Client: The target is a DUF4288 domain-containing protein from Actinomycetaceae.

Target sequence: MSVYYVTFGVKYADEPHPVNEIITNRAVVAIEAPSEEFARRVAFHHFDQYWSQLLPEEEGRQYAAKWGCYTAAHVFGQSIVWAGDTDTMLNLISTTQTVPREGATS

Starting binder sequence: SRNAAFEGLKQLLLYVRAMQRAERRYARTGDRRYKRIFRRNARRFRRLYRRVDRAIGDDAVLRYLLELVRLAFEVAVAMMRRAEARLAQ

Modelled complex:
């Protein structure tokens, strides 16, 4: 598994993104995928054609640092977690807390 | 402990939620009280974040959850910066 970054470009500086309004020209999205080809399929699945570049991890980090980007979402396959959705994140943390760690409690 | 780490993660998100609420009110009103509330919660977030970060070690699941929490904090900060820029015009 590797991390890839989706960029959105200058179009979304003043125009709301059709998928989620928290996506701006200063947003990136992190995708965990086994390959660039799979990451590209994931990008099209979640964002259709409304994105600019798909960058490998180091290049994406450099892009984000250069342009002062925030990461708007984290994606694993068909699952997407929006960084602004604290309700979903609290539920995820609470659900994960209740799942026994294999071998830890037996 | 692992349960203490999970409680820390939840508390971190509650600080982010308070930051989000403060930012929304600041964006709507321009009232500097909300900027102060935002900053206070951000300081509390950073302090607790360091403790949780040290406590979870190399636990892959906890590392992933902490990363999501960090992303939420960064978005809250970005939205406050946007509100500040819009109100300065």
């Amino acid at each position: 598994m590797s991390v890839y970054y989706v960029t959105f470009g200058v179009k979304y500086a003043d125009e709301p993104h059709p998928v989620n309004e928290i996506i701006t020209n200063r947003a990136v999205v992190a995708i965990e995928a086994p390959s660039e080809e799979f990451a590209r399929r994931v990008a099209f699945h979640h964002f259709d054609q409304y994105w600019s570049q798909l960058l490998p991890e180091e290049e994406g980090r450099q892009y984000a640092a250069k342009w002062g980007c925030y990461t708007a979402a984290h994606v694993f396959g068909q699952s997407i977690v929006w960084a602004g959705d604290t309700d979903t994140m609290l539920n995820l943390i609470s659900t994960t807390q209740t799942v026994p760690r294999e071998g830890a409690t037996s | 402990s692992r349960n203490a780490a999970f409680e820390g993660l939840k508390q971190l998100l509650l600080y982010v939620r308070a930051m989000q609420r403060a930012e929304r009110r600041y964006a709507r009103t321009g009232d500097r009280r909300y900027k102060r509330i935002f900053r206070r919660n951000a300081r509390r977030f950073r302090r607790l974040y360091r403790r949780v970060d040290r406590a979870i070690g190399d636990d892959a699941v906890l590392r992933y959850l902490l990363e999501l929490v960090r992303l939420a904090f960064e978005v809250a900060v970005a939205m406050m910066r946007r509100a500040e820029a819009r109100l300065a015009q």

Consultant: Every structure and binding effect discussed here is computed rather than measured.

Client: What do the binder mutations Glu74Gln and Arg86Glu do to the predicted strength of the complex?

Consultant: Nothing notable, so the parent sequence stays. Neither position, both on helix 3, holds a steady target contact before or after, which probably explains why their charges matter little.

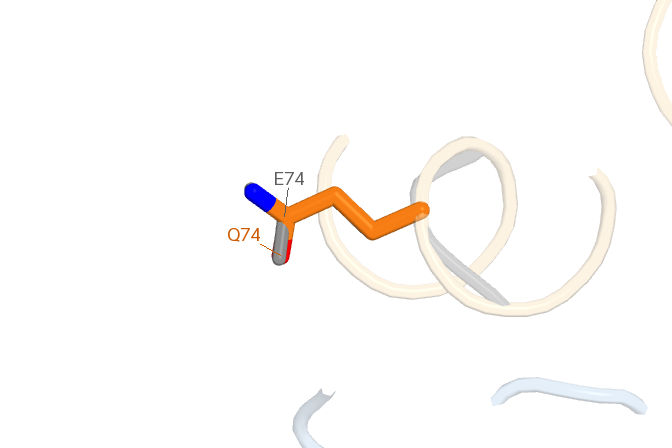
Glu74Gln, with no target residue near enough to draw; close-ups show old side chains in gray, new ones in orange and target residues in blue. Here and below, any dashes link polar atoms that lie close in one sampled model; the text goes by what most predictions agree on, which may be fewer bonds.

Client: Up, down or flat: how does the Phe6Tyr, Leu68Lys mutant affect predicted binding?

Consultant: Down. On helix 1, Tyr6 keeps phenylalanine's contacts with target Thr96 and Gln97. On helix 3, Leu68 rests against target His74 and Val81, whereas lysine only grazes His74 and Met89. That lost packing may be responsible, though the mutations are not separated.

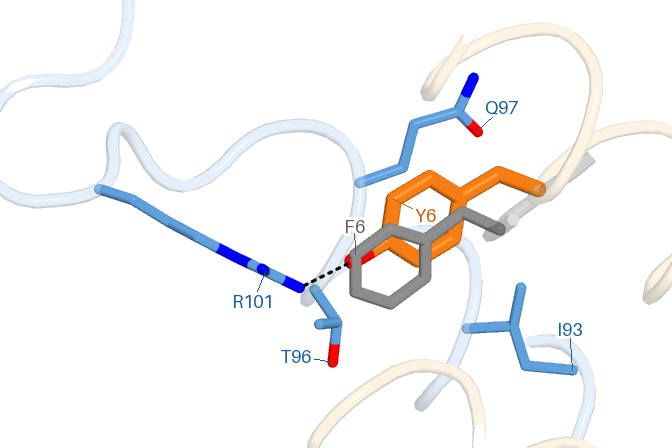
Phe6Tyr beside target Ile93, Thr96, Gln97 and Arg101.

Client: Do Leu14Lys and Leu68Glu strengthen the binder's predicted hold?

Consultant: No, it weakens. Position 14 loses only a glancing contact with target Leu90. Glu68, like lysine, skims target His74 and Met89 without replacing leucine's packing, which seems the likelier cost.

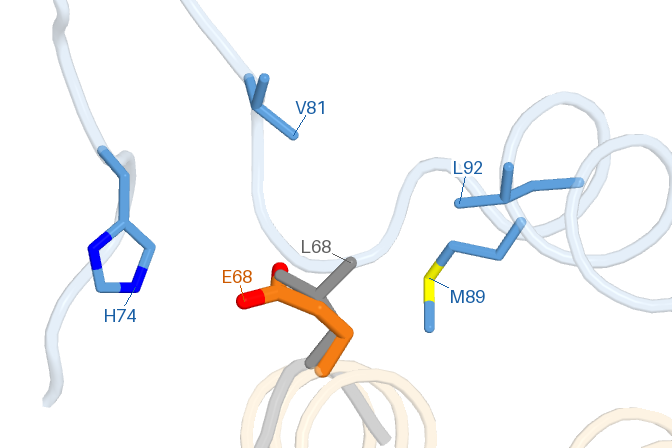
Leu68Glu beside target His74, Val81, Met89 and Leu92.

Client: Is Arg17Asp with Leu68Phe expected to enhance or reduce affinity?

Consultant: It is expected to reduce it sharply, although Phe68 adds target Met89 and Leu92 to leucine's contacts. On helix 1, Arg17's salt bridge to target Asp87 gives way to a hydrogen bond with target Thr86. Neighboring aspartates may repel, or the ring may fit poorly; either could contribute.

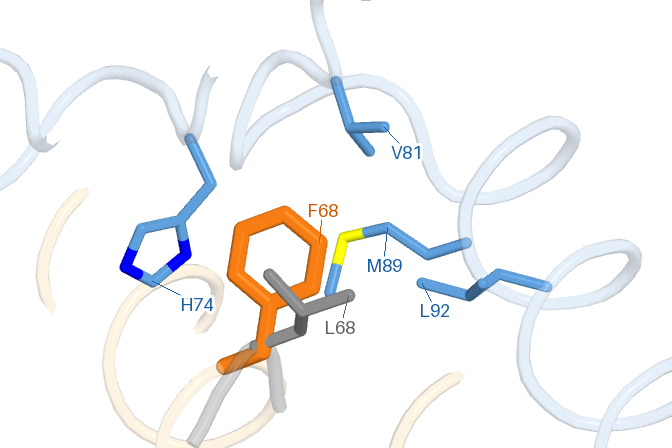
Leu68Phe beside target His74, Val81, Met89 and Leu92.

Client: What does Leu68Pro alone do to the modelled complex?

Consultant: It weakens it greatly. Proline retains target His74 but loses Val81, while binder Ala72 and Val75 lose target Met89 and Ala83, respectively. Lacking a backbone amide hydrogen, proline may distort this stretch of helix 3.

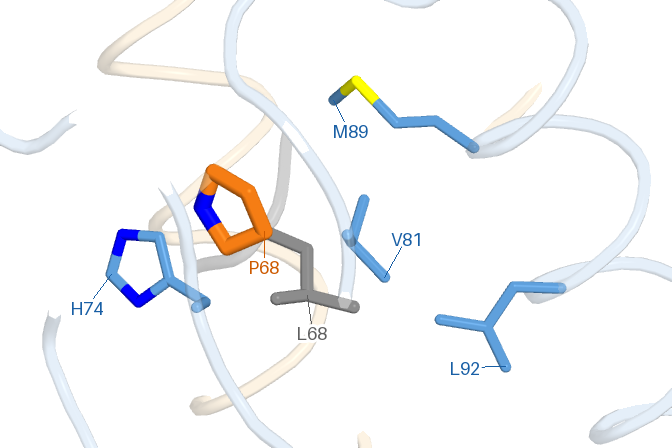
Leu68Pro beside target His74, Val81, Met89 and Leu92.

Client: Is predicted binding up, down or flat with Glu7His and Leu65Tyr?

Consultant: Down. Tyr65 on helix 3 preserves leucine's contacts with target Leu92, Ile93 and Thr96, adding a hydrogen bond to Thr96. However, His7 gives up glutamate's hydrogen bond to target Gln97, and binder Leu13 loses target Ile93. Those losses may outweigh the gain.

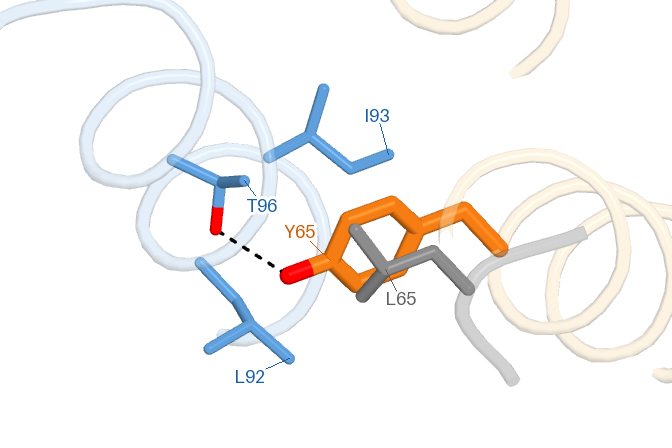
Leu65Tyr beside target Leu92, Ile93 and Thr96.

Client: Do Arg21Lys and Arg32Pro tighten the modelled hold?

Consultant: No, it stays roughly where it was. These positions, on helices 1 and 2, have no lasting target contact in either form. The parent sequence is still the starting binder.

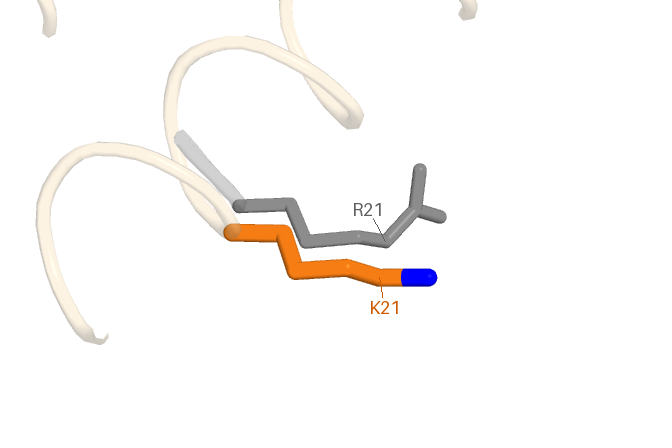
Arg21Lys, with no target residue near enough to draw.

Client: Is Leu71Asp with Val75Ser expected to raise or lower affinity?

Consultant: It is expected to raise it, and this mutant becomes the parent sequence. On helix 3, Asp71 keeps leucine's contact with target Thr71 and adds a hydrogen bond to target His74. The smaller Ser75 retains target Tyr70 but releases Ala83. Binder Met79 now reaches target Glu21 and Ile22, although binder Leu68 loses target Val81. Polar side chains may suit this partly polar surface, but neither mutation can be credited alone.

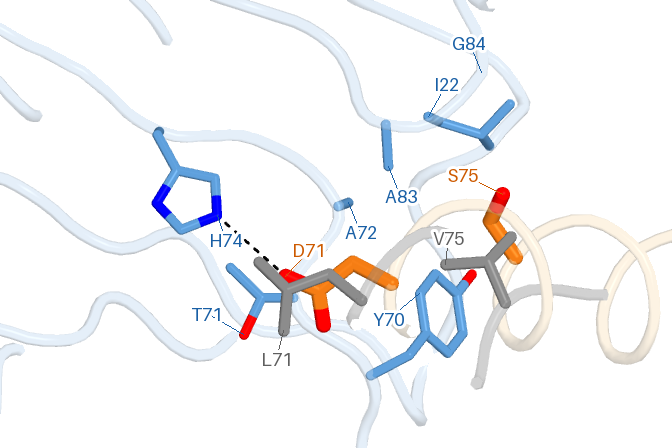
Leu71Asp and Val75Ser near target Ile22, Tyr70, Thr71, His74 and Ala83.

Client: What do Glu74Gln and Arg81Gln do to predicted binding strength?

Consultant: Little, so neither is kept. Gln81 replaces a like-charge encounter with target Arg26 by a hydrogen bond. Meanwhile, Gln74 loosens the contact that Glu74 now makes with target Tyr70. The effects may cancel, or both be small.

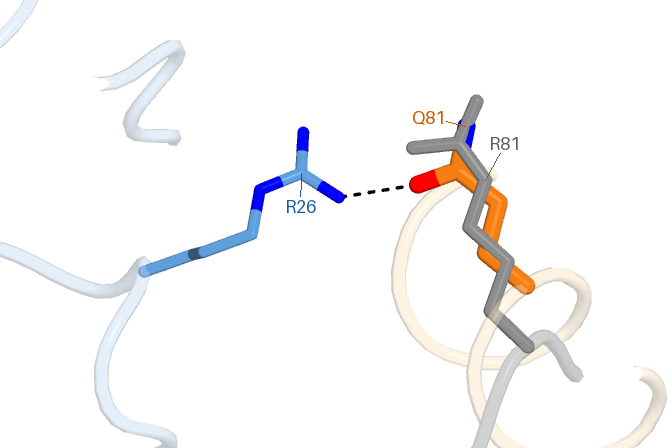
Arg81Gln beside target Arg26.

Client: Does Leu13Ala send predicted binding up, down or neither?

Consultant: Neither, and leucine stays. From helix 1, it covers target Met89, Leu90 and Ile93; alanine reaches only Leu90. Binder Leu14 and Val69 pick up target Leu90 and Met89, respectively, perhaps compensating.

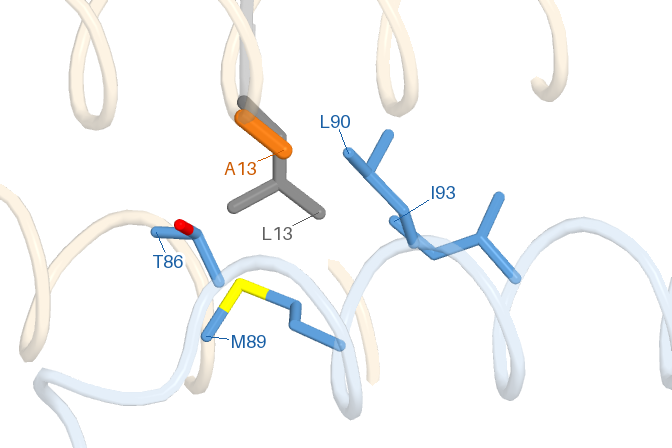
Leu13Ala beside target Thr86, Met89, Leu90 and Ile93.

Client: Do Met79Arg and Arg82Asn strengthen the predicted hold?

Consultant: No, it gets weaker. Met79 lies against target Glu21 and Ile22, and Arg82 hydrogen-bonds to that glutamate's backbone. Neither replacement keeps a steady contact, so this part of helix 3 apparently loses its grip on the target loop.

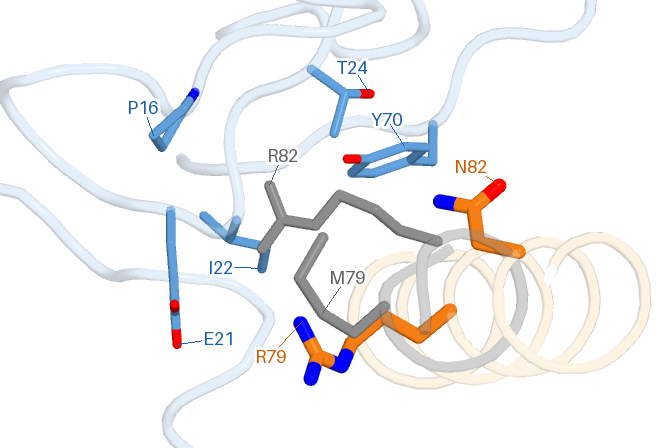
Met79Arg and Arg82Asn near target Pro16, Glu21, Ile22 and Thr24.

Client: Is Arg17His with Asp71Pro expected to enhance or reduce affinity?

Consultant: It is expected to do neither, and the parent sequence stands. His17 forfeits the salt bridge to target Asp87, and Pro71 the hydrogen bond to target His74. New contacts from binder Ala78 to target Thr24, and binder Arg82 to target Ala13 and Asp14, may compensate. Neither lost bond looks indispensable.

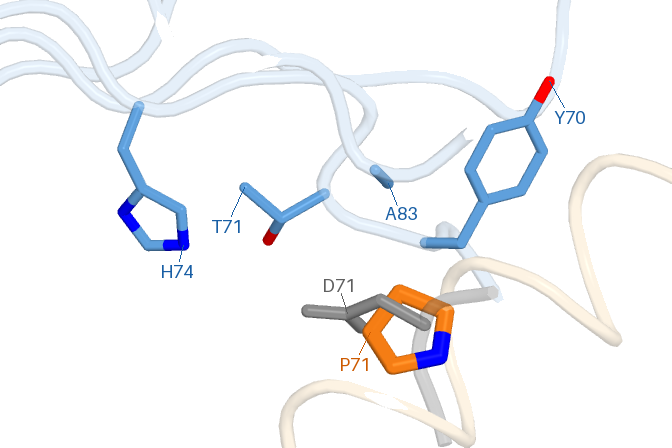
Asp71Pro beside target Tyr70, Thr71, His74 and Ala83.

Client: What do Arg17Lys and Ala78Leu do to the modelled complex?

Consultant: They weaken it. Lysine preserves the salt bridge to target Asp87, and Leu78 touches target Tyr70 as alanine does. Binder Ser75 loses that tyrosine, possibly crowded out by leucine, but the contacts offer no firm explanation.

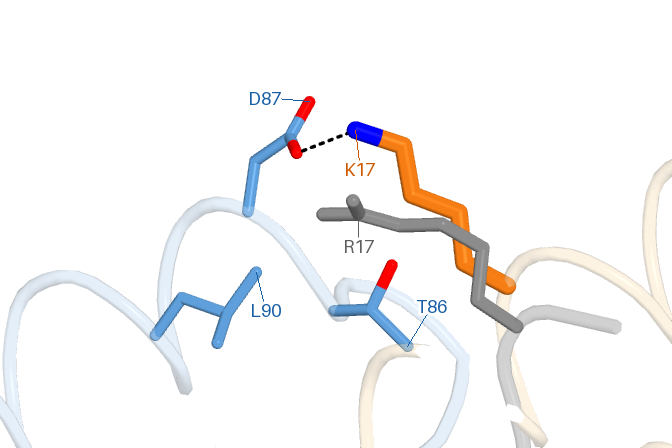
Arg17Lys beside target Thr86, Asp87 and Leu90.

Client: Up, down or flat for predicted binding with Lys10Thr and Ala72Gln?

Consultant: Far down. Lys10 stretches across target Leu90, Ile93 and Ser94 and hydrogen-bonds to Gln97; threonine merely brushes the first two. Gln72 keeps alanine's contact with target Met89 and adds Ala83 and a hydrogen bond to Trp82's backbone, yet binder Glu7, Val16 and Gln20 lose their previous contacts. Shortening one side chain while enlarging the other may unseat helix 1.

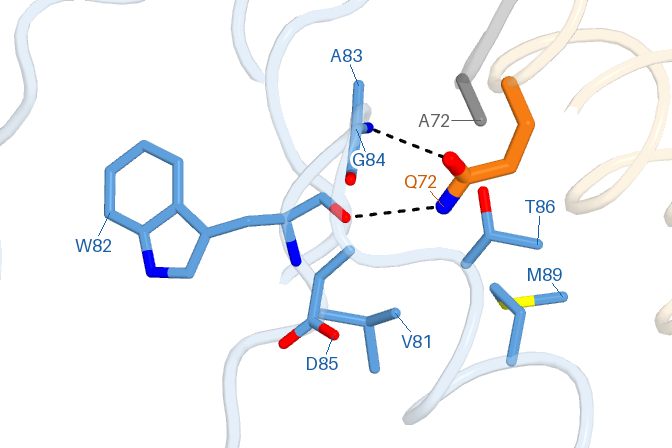
Ala72Gln near target Val81, Trp82, Ala83 and Met89.

Client: Does Leu68Arg strengthen the predicted hold?

Consultant: Yes, and it joins the parent sequence. Here leucine packs only against target His74; arginine keeps that contact and adds a hydrogen bond to it. Binder Arg2 also reaches target Arg101, and binder Arg86 bonds to target Asp14's backbone. Arginine's long stem and polar tip plausibly allow both packing and bonding. Lysine and glutamate manage neither, though those mutants carry second mutations and lack Asp71 and Ser75.

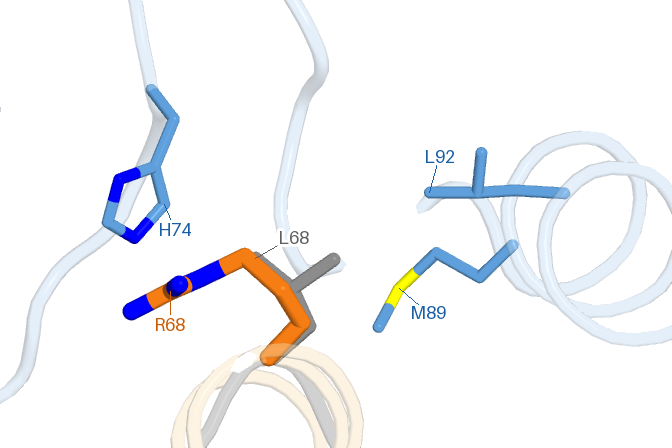
Leu68Arg beside target His74, Met89 and Leu92.

Client: Is Phe6Ser with Leu14Val expected to raise or lower affinity?

Consultant: It is expected to lower it. Serine keeps target Gln97 but loses the ring's contact with Thr96, while Val14 drops a faint contact with target Leu90. Binder Arg2 and Asp59 also lose target Arg101. Removing the ring is the likelier cause, though it is not isolated.

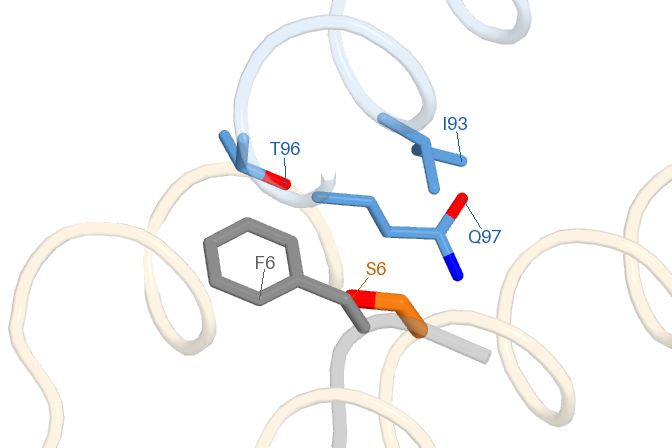
Phe6Ser beside target Ile93, Thr96 and Gln97.

Client: What do Leu12Met and Ala85Arg do to predicted binding strength?

Consultant: They increase it, and both are kept. Position 12 has no steady target contact either way, nor does Ala85. From late in helix 3, Arg85 forms a salt bridge with target Asp14 and a hydrogen bond to target Ala13's backbone, and binder Arg82 settles against both. Binder Asp71 switches its hydrogen bond from target His74 to Thr71's backbone. Arg85 probably drives the gain, although a contribution from Met12 cannot be excluded.

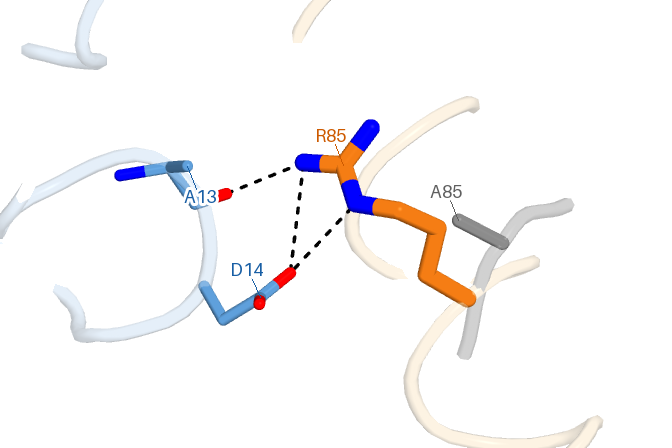
Ala85Arg beside target Ala13 and Asp14.

Client: Which design is best overall?

Consultant: The one combining Leu12Met, Leu68Arg, Leu71Asp, Val75Ser and Ala85Arg. It is predicted to bind far better than the starting binder, with a confidently modelled interface.

Its sequence is: SRNAAFEGLKQMLLYVRAMQRAERRYARTGDRRYKRIFRRNARRFRRLYRRVDRAIGDDAVLRYLLERVRDAFESAVAMMRRAERRLAQ

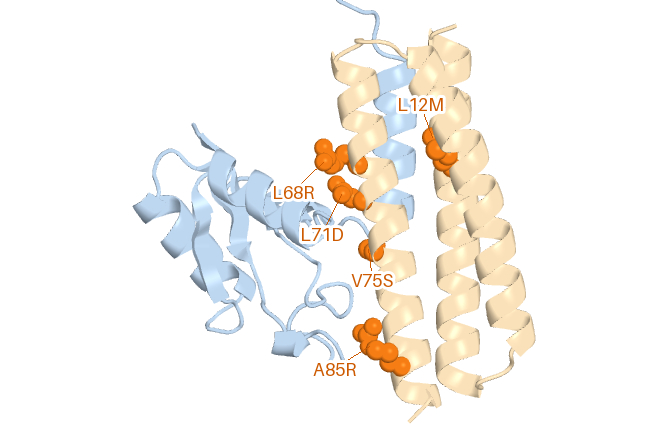
The whole final complex, with the target in pale blue, the binder in pale orange and side chains differing from the start as orange spheres.

Client: What does this target want from a binder?

Consultant: The predictions favor nonpolar packing against the target helix running from Thr86 to Gln97, supplied by binder Phe6, Leu9, Leu13, Leu65 and a small Ala72, although position 13 tolerates alanine. Binder Lys10 both packs there and joins Glu7 in hydrogen-bonding to target Gln97. Binder Arg17 pairs with target Asp87, but that bridge appears replaceable.

Along binder helix 3, they favor more polar chemistry: Arg68 against target His74, Asp71 with Ser75 beside target Thr71 and Tyr70, and long arginines at 82 and 85 reaching the target loop around Asp14. Binder Met79 adds packing against target Ile22.

They argue most clearly against proline at binder position 68. Paired mutations also counsel against shortening Phe6 or Lys10, enlarging Ala72 or Ala78, placing aspartate at 17, or replacing Met79 and Arg82 together. An extra contact or hydrogen bond does not guarantee better predicted binding, especially when existing contacts are lost along the way.